Designing an antibody Fv against a DUF5678 protein

The target is a DUF5678 domain-containing protein from Adhaeribacter, possibly just one domain of it. The site centres on a helix bearing aromatic side chains and a lysine, with a loop alongside. All structures and binding outcomes here are computed, and none comes from an assay.

Target: MYDIEKDFVFFLENENNLKREYKDQYILIREQKVIEGFDSFFAAYKKGLELFAQDKLCIQHCDPRKKLSWINR

Starting Fv: VH: EVQLVESGGGLVQPGGSLRLSCAASGFDFGKHIMNWVRQAPGKGLEWVSYIFAGVDLSYYADSVKGRFTISRDNAKNSLYLQMNSLRAEDTAVYYCARSYLDDSDSLYIDHWGQGTLVTVSS VL: DIQLTQSPSSLSASVGDRVTITCQASQDIRSYLNWYQQKPGKAPKLLIYDASKLYTGVPSRFSGSGSGTDFTFTISSLQPEDIATYYCQQFNTEYTSTFGGGTKVEIK

Computed backbone of the complex, before any changes:
């Protein structure tokens, strides 16, 4: 069973690096890996539904001004 | 074939509560953004709320924010609307509605239920 | 909330006439505008999405155009079965949705 909390922890532990690499993008995370970065939430959402149907999706906004992602928590 | 069947409507007093249900079939419910849209007797359509699939996000019209809660149970192919602190202006037919998000980020309702009537009256 | 103003609120036309309905948004909504048809006692159904795209199975006499704030819906040759109320809807501008007030179309 997919454990979304591990991917939330992965994002928090790598937050500075991910926000630098994917600045202002939305990243789809699965199994502690970034699948892809997107310019909009809806692009990440559509890809997530395509790849991981019926599961929860971990989508994080790499906004350098935010301390914690509000998506999927 | 896509089917959306609303239930739970009825007569309720102002300040009361009511819970609407929508049973979905004929499509992959867990992949669709779902909506409630209402229509007061003799009036136009009013969007009430929608809820995402796969992420814990929902949005509400200002007129119902803080009083209504949209939820879904993907295992039961069901959509819900918990309505609290009901007012006379909430009297309407409530439609369950399926929406689709296309490649251009355009969002549209492609299927509607037949609606369930909620009457808020003393 | 984004306001949509539909004009006219009602109209009567003869079979075969060209019918035009307008929808004006209170701010730029790009192409995020849909058109729905609702017959008395029935749920609405989708005709046009993304301002101008015809939904599957919808007759080609229905069309939509516009972008930004000004949108037009056209029935090229009104048929008896087109008696209905038509609604515009903005959807997905700032994660909200709004319907226009509706336009009732009748046969003269």
């Amino acid at each position: 069973m997919y454990d979304i909390e591990k991917d939330f922890v992965f994002f928090l532990e790598n937050e500075n690096n991910l926000k630098r690499e994917y600045k202002d993008q939305y990243i789809l995370i699965r199994e502690q890996k970034v699948i892809e970065g997107f310019d909009s939430f809806f692009a990440a959402y559509k890809k997530g539904l395509e790849l991981f149907a019926q599961d929860k999706l971990c989508i994080q906004h790499c906004d350098p001004r935010k301390k914690l992602s509000w998506i999927n928590r | 074939e896509v089917q959306l069947v609303e239930s739970g409507g009825g007569l309720v007093q102002p300040g009361g509560s009511l819970r609407l249900s929508c049973a979905a079939s004929g499509f992959d419910f867990g992949k669709h953004i779902m909506n409630w849209v209402r229509q007061a007797p003799g009036k136009g359509l009013e969007w009430v709320s929608y809820i995402f699939a796969g992420v814990d996000l929902s949005y509400y019209a200002d007129s119902v924010k803080g009083r209504f809660t949209i939820s879904r149970d993907n295992a039961k192919n069901s959509l819900y609307l918990q309505m609290n602190s009901l007012r006379a202006e909430d009297t309407a037919v409530y439609y369950c509605a399926r929406s689709y998000l296309d490649d251009s980020d355009s969002l549209y309702i492609d299927h509607w239920g037949q609606g369930t009537l909620v009457t808020v009256s003393s | 909330d984004i306001q949509l103003t539909q004009s006219p609120s009602s109209l009567s036309a003869s079979v075969g006439d060209r019918v035009t309905i307008t929808c004006q948004a209170s701010q730029d909504i790009r192409s995020y505008l849909n058109w729905y048809q609702q017959k008395p006692g029935k749920a609405p159904k989708l005709l046009i999405y993304d301002a101008s795209k015809l939904y599957t199975g919808v007759p080609s006499r229905f069309s939509g155009s516009g972008s930004g704030t000004d949108f037009t819906f056209t029935i090229s040759s009104l048929q008896p079965e087109d008696i209905a109320t038509y609604y515009c809807q903005q959807f997905n501008t700032e994660y909200t949705s709004t319907f226009g007030g509706g336009t009732k179309v009748e046969i003269k």

H: and L: mark the binder's heavy and light chains; target residues have no prefix. Numbering is sequential along each chain. Each mutant is built from, and compared with, the parent sequence: the best design so far.

1. H:V55, in CDR-H2, rests against Y45. What is the call on H:V55H: keep, cut, or indifferent? Prediction: cut; modelled binding worsens sharply. No reliable pose emerges. Histidine may be too large or polar to replace valine beside this ring.

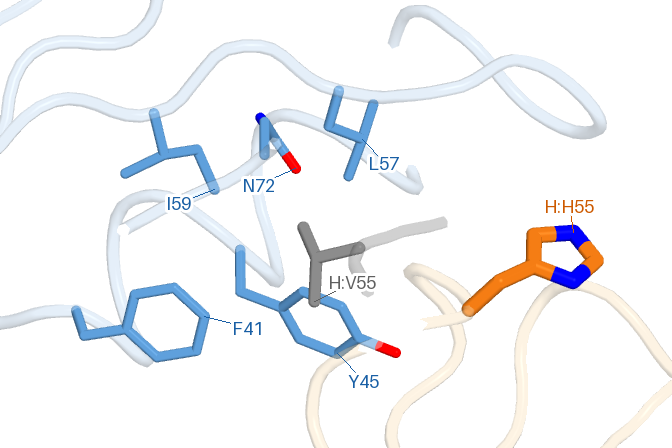
H:V55H overlaid on the earlier pose near Y45 and L57, with the old side chain gray, the new one orange and target residues blue. Throughout, dashed lines are the polar contacts of just the one model drawn; some don't hold up in repeat predictions, and the text doesn't count them.

2. In CDR-H3, H:L101 contacts F42, Y45 and K46, while H:S104 grazes K46. How does predicted affinity change with H:L101Y plus H:S104I? Prediction: it falls. The binder's placement becomes uncertain. Tyrosine may crowd the space that leucine fills, but neither mutation is tested alone.

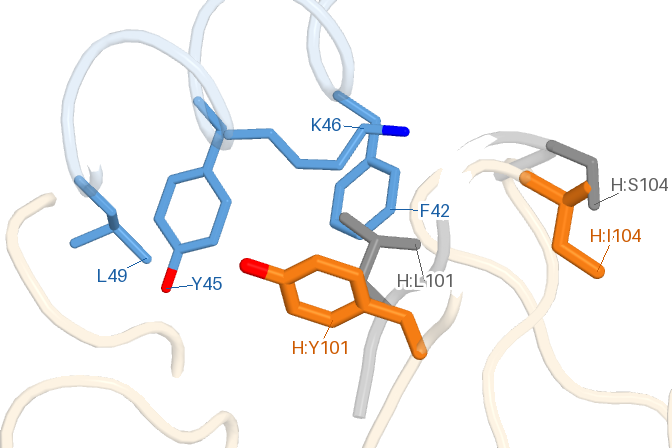
H:L101Y and H:S104I with F42, Y45 and K46.

3. H:F52, in CDR-H2, nestles against F41, F42 and Y45. Is H:F52I harmful or helpful? Prediction: very harmful, apparently. No convincing complex forms. A branched aliphatic side chain probably cannot cover this aromatic cluster as a flat ring does.

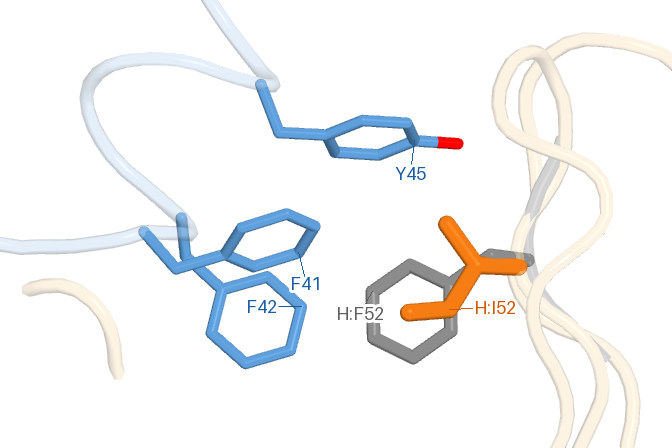
H:F52I with F41, F42 and Y45.

4. H:D105, in CDR-H3, forms a salt bridge with K46. Does H:D105E disrupt association with the target? Prediction: no, modelled association is promoted, and this becomes the parent sequence. Glutamate trades the bridge for a hydrogen bond to S40 and contact with F42, probably thanks to its extra methylene. Backbone hydrogen bonding to K46 passes from H:D102 and H:D103 to H:L101, while H:D103 approaches the like-charged E50.

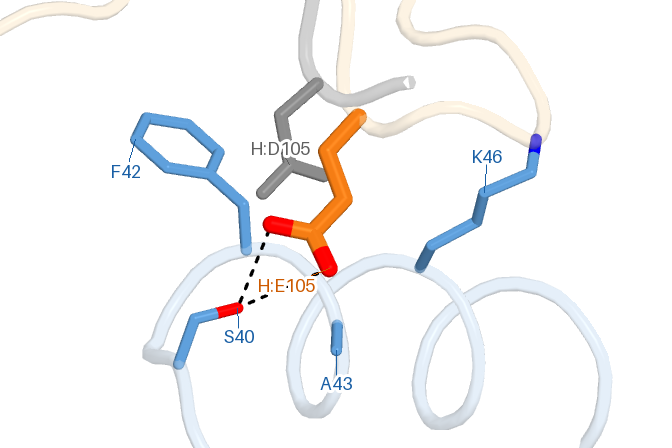
H:D105E with S40, F42 and K46.

5. In CDR-L3, L:T93 and L:E94 make no lasting target contact. Keep, cut, or indifferent for L:T93Q plus L:E94G? Prediction: cut; computed binding worsens. L:Q93 reaches F42 and L:G94 brushes it, but L:N92 and L:Y95 leave that ring, apparently a poor exchange.

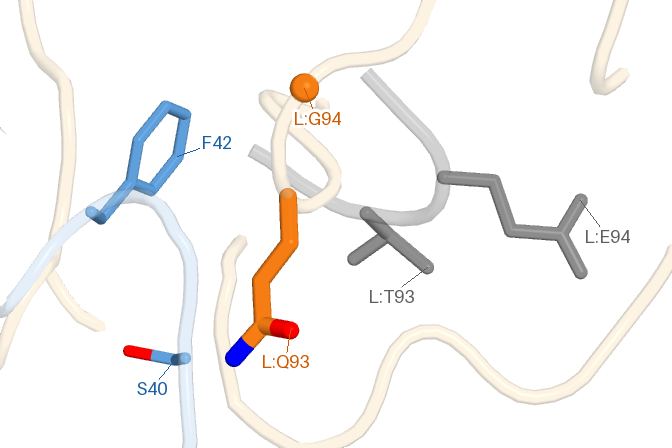
L:T93Q and L:E94G with S40 and F42.

6. What happens to predicted affinity with L:T93Q alone, where threonine has no steady partner? Prediction: it holds about level, so the parent sequence stays. Glutamine finds no steady partner either, which points to L:E94G as the cause of the preceding loss.

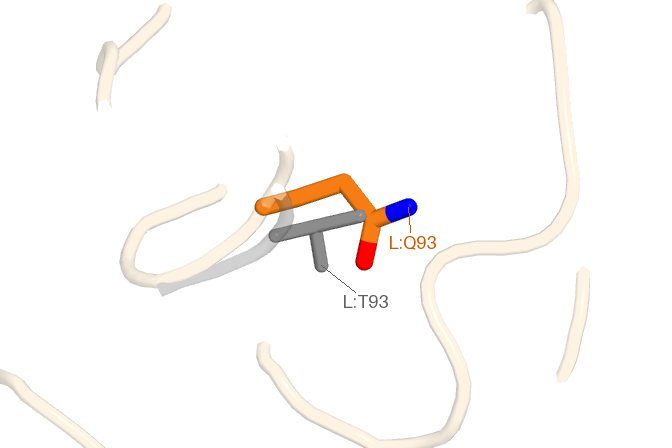
L:T93Q, with no target residue near enough to show.

7. Is L:E94G alone harmful or helpful, given that the glutamate does not engage the target? Prediction: harmful, apparently. Glycine makes no stable contact, and L:N92 and L:Y95 again lose F42. Added flexibility may unsettle the loop while tyrosine occupies the next position.

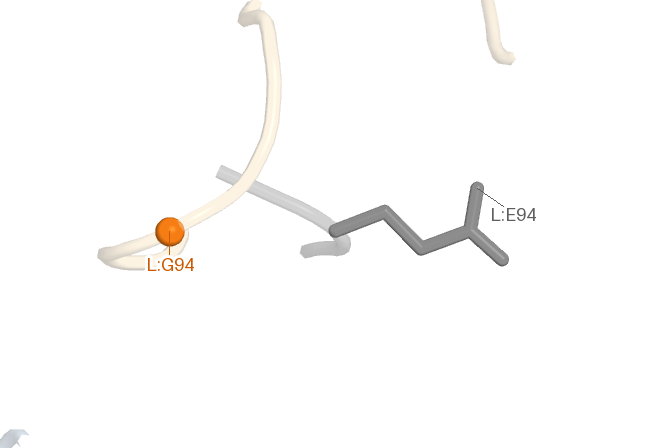
L:E94G, with the old binder overlaid on the new pose and no target residue nearby.

8. H:L57, in CDR-H2, leans on F41. Does H:L57V disrupt association? Prediction: yes, modelled association weakens. Valine loses F41, probably because it is too short. H:D103 also leaves the like-charged E50, but that does not compensate.

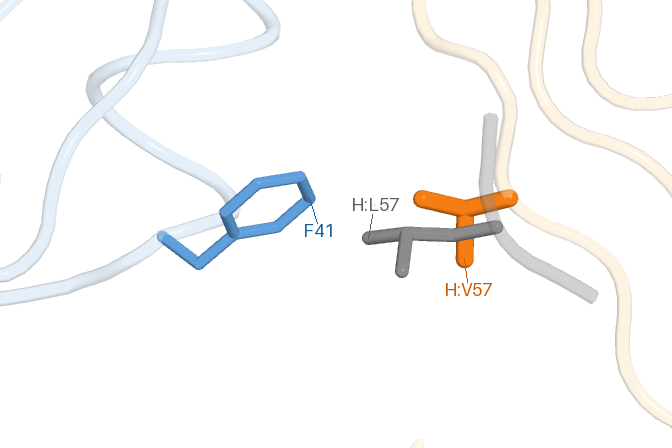
H:L57V with F41.

9. H:Y50, in CDR-H2, has no persistent target contact. What is the call on H:Y50F? Prediction: cut; expected binding worsens. Phenylalanine also stays clear of the target, yet H:L107, L:N92 and L:Y95 all lose F42. The hydroxyl may help organise the binder around that ring.

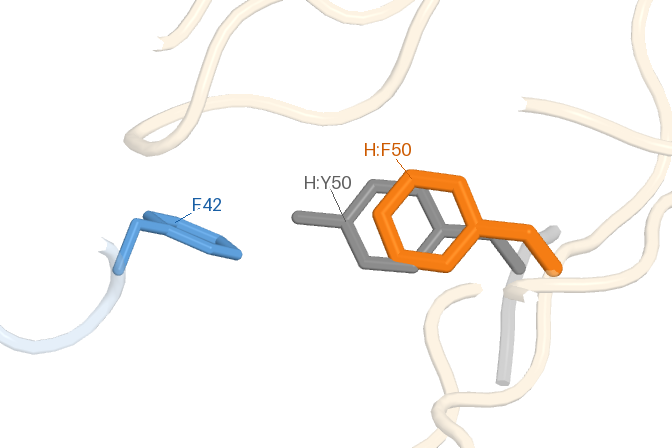
H:Y50F with F42.

10. H:G54 hydrogen bonds, backbone to backbone, with the target's L57, and H:D102 skims K46. How does predicted affinity respond to H:G54I plus H:D102Q? Prediction: it falls steeply. No dependable pose remains. CDR-H2 may need glycine to turn so close to the target, though H:D102Q could contribute.

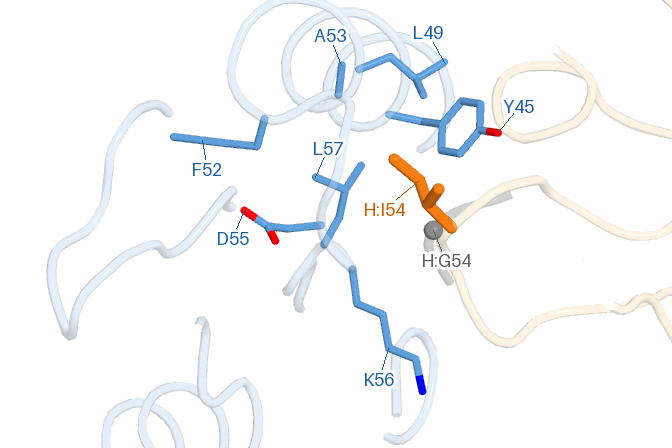
H:G54I with Y45, L49 and L57.

11. L:E94 lacks a steady contact, while L:Y95 lies against F42. Is L:E94G plus L:Y95P harmful or helpful? Prediction: helpful, apparently, and both enter the parent sequence. The binder shifts: L:P95 meets F41, and the L:G94 backbone hydrogen bonds to Y26. H:G54 and H:D56 pair backbones with Q54 and D55 respectively, and H:V55 gains L49, while CDR-H1 loses its contacts with Y45, A53 and Q54. Since L:E94G alone fares worse, proline seems to make the difference, perhaps by fixing a new loop shape.

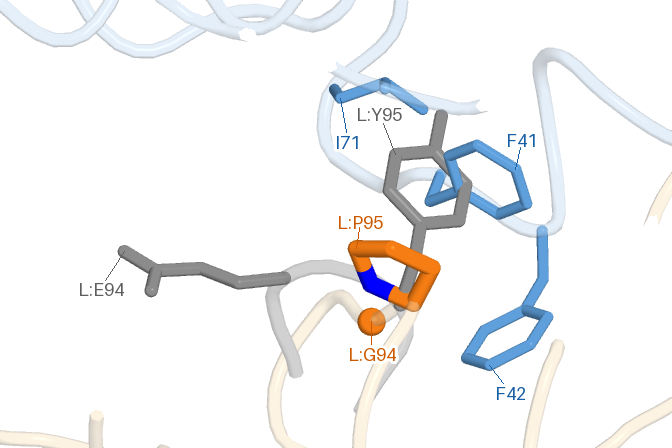
L:E94G and L:Y95P with F41, F42 and I71, the old binder overlaid on the new pose.

12. H:L57 touches F41, and H:L107, in CDR-H3, touches F42. Does H:L57I plus H:L107A disrupt association? Prediction: yes, modelled association is severely disrupted. The binder cannot be placed reliably. Reshaping one leucine and truncating the other may loosen packing on both rings, but their shares are unknown.

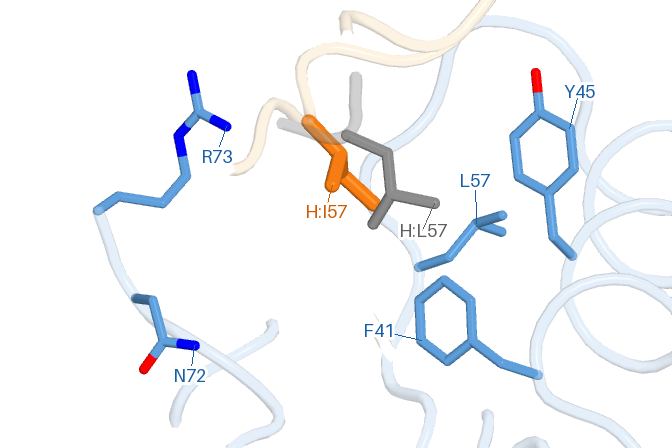
H:L57I with F41, Y45 and N72.

13. H:Y59, in CDR-H2, contacts F41, and L:F91, in CDR-L3, contacts F42. Keep, cut, or indifferent for H:Y59L plus L:F91I? Prediction: keep; computed binding improves, and both join the parent sequence. Each retains its partner, while L:R30 loses a hydrogen bond to the D39 backbone. Smaller aliphatic groups may fit better, but the contacts do not explain the gain, and neither mutation can be credited alone.

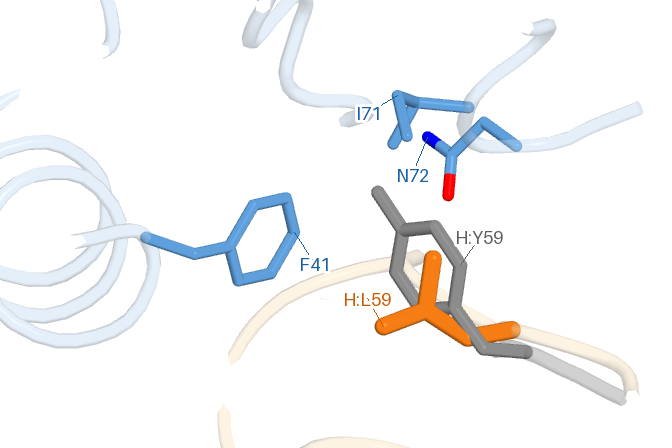
H:Y59L with F41, I71 and N72.

14. H:F52 still sits against F41, F42 and Y45. What does H:F52Y do to predicted affinity? Prediction: it drops sharply. No trustworthy pose is found. The added hydroxyl may clash or be buried without a partner. Together with H:F52I, this suggests a close fit for an unsubstituted ring.

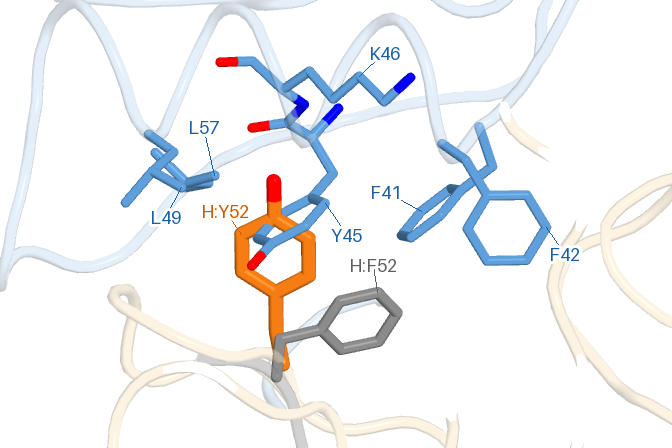
H:F52Y overlaid on the earlier pose, with F41, F42 and Y45.

15. H:V55 contacts Y45, L49 and L57; H:D56 pairs backbones with D55 and lies against K56 in a salt bridge. Is H:V55I plus H:D56S harmful or helpful? Prediction: very harmful, apparently. H:I55 keeps Y45 and L57 but loses L49, and H:S56 makes only a backbone hydrogen bond to N72. H:I33 gains Y45 and L:R30 gains D39, while L:T93 stops packing against Y26. Losing the salt bridge and backbone pairing may be costly, though either mutation could be responsible.

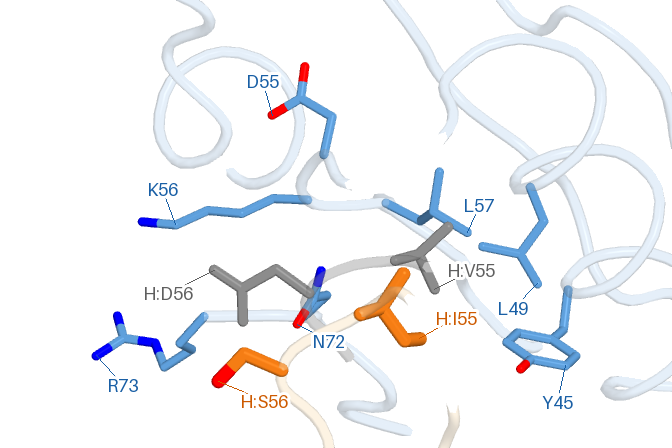
H:V55I and H:D56S with Y45, L49, D55, K56 and N72.

16. The H:A53 backbone hydrogen bonds to Y45, and H:L57 touches F41 and N72. Does H:A53V plus H:L57F disrupt association? Prediction: yes, modelled association is greatly weakened. Those contacts survive, H:F57 adds a backbone hydrogen bond to N72, and H:V55 reaches N72 too. However, H:V55 loses L49, and backbone pairing with Q54 and D55 breaks. The combined bulk may push CDR-H2 out of position.

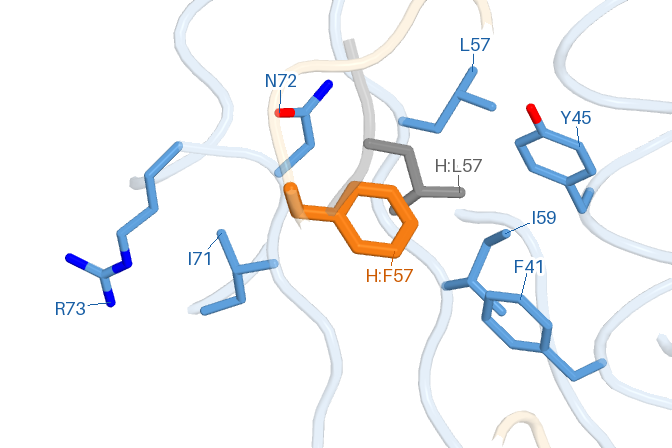
H:L57F with F41, Y45 and N72.

The best design is mutant 13, carrying H:Y59L, H:D105E, L:F91I, L:E94G and L:Y95P. It is predicted to bind far better than the starting Fv, with a confidently modelled interface.

Final Fv: VH: EVQLVESGGGLVQPGGSLRLSCAASGFDFGKHIMNWVRQAPGKGLEWVSYIFAGVDLSLYADSVKGRFTISRDNAKNSLYLQMNSLRAEDTAVYYCARSYLDDSESLYIDHWGQGTLVTVSS VL: DIQLTQSPSSLSASVGDRVTITCQASQDIRSYLNWYQQKPGKAPKLLIYDASKLYTGVPSRFSGSGSGTDFTFTISSLQPEDIATYYCQQINTGPTSTFGGGTKVEIK

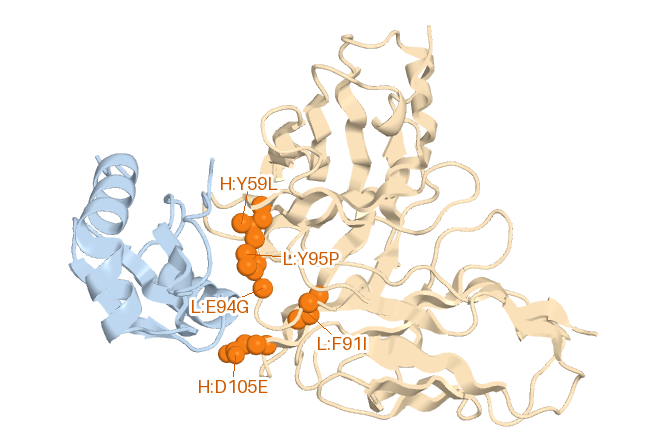
The final complex, with the target pale blue, the binder pale orange and side chains changed from the start as orange spheres.

What does this target want? The predictions favor close nonpolar packing around F41, F42 and Y45. Phenylalanine at H:52 is central, supported by leucine at H:57 and valine at H:55. The best design also uses leucines at H:59, H:101 and H:107 and isoleucine at L:91, though the evidence for these comes from paired mutations.

Around that core, the predictions favor glutamate at H:105 to reach S40, and glycine and proline together at L:94 and L:95 to meet Y26 and F41. They also favor retaining H:Y50, and probably H:G54 and H:D56, which hold the target loop from Q54 to K56. They argue against resizing H:F52, shortening H:L57, adding bulk at the tip of CDR-H2, and introducing L:E94G without the neighbouring proline.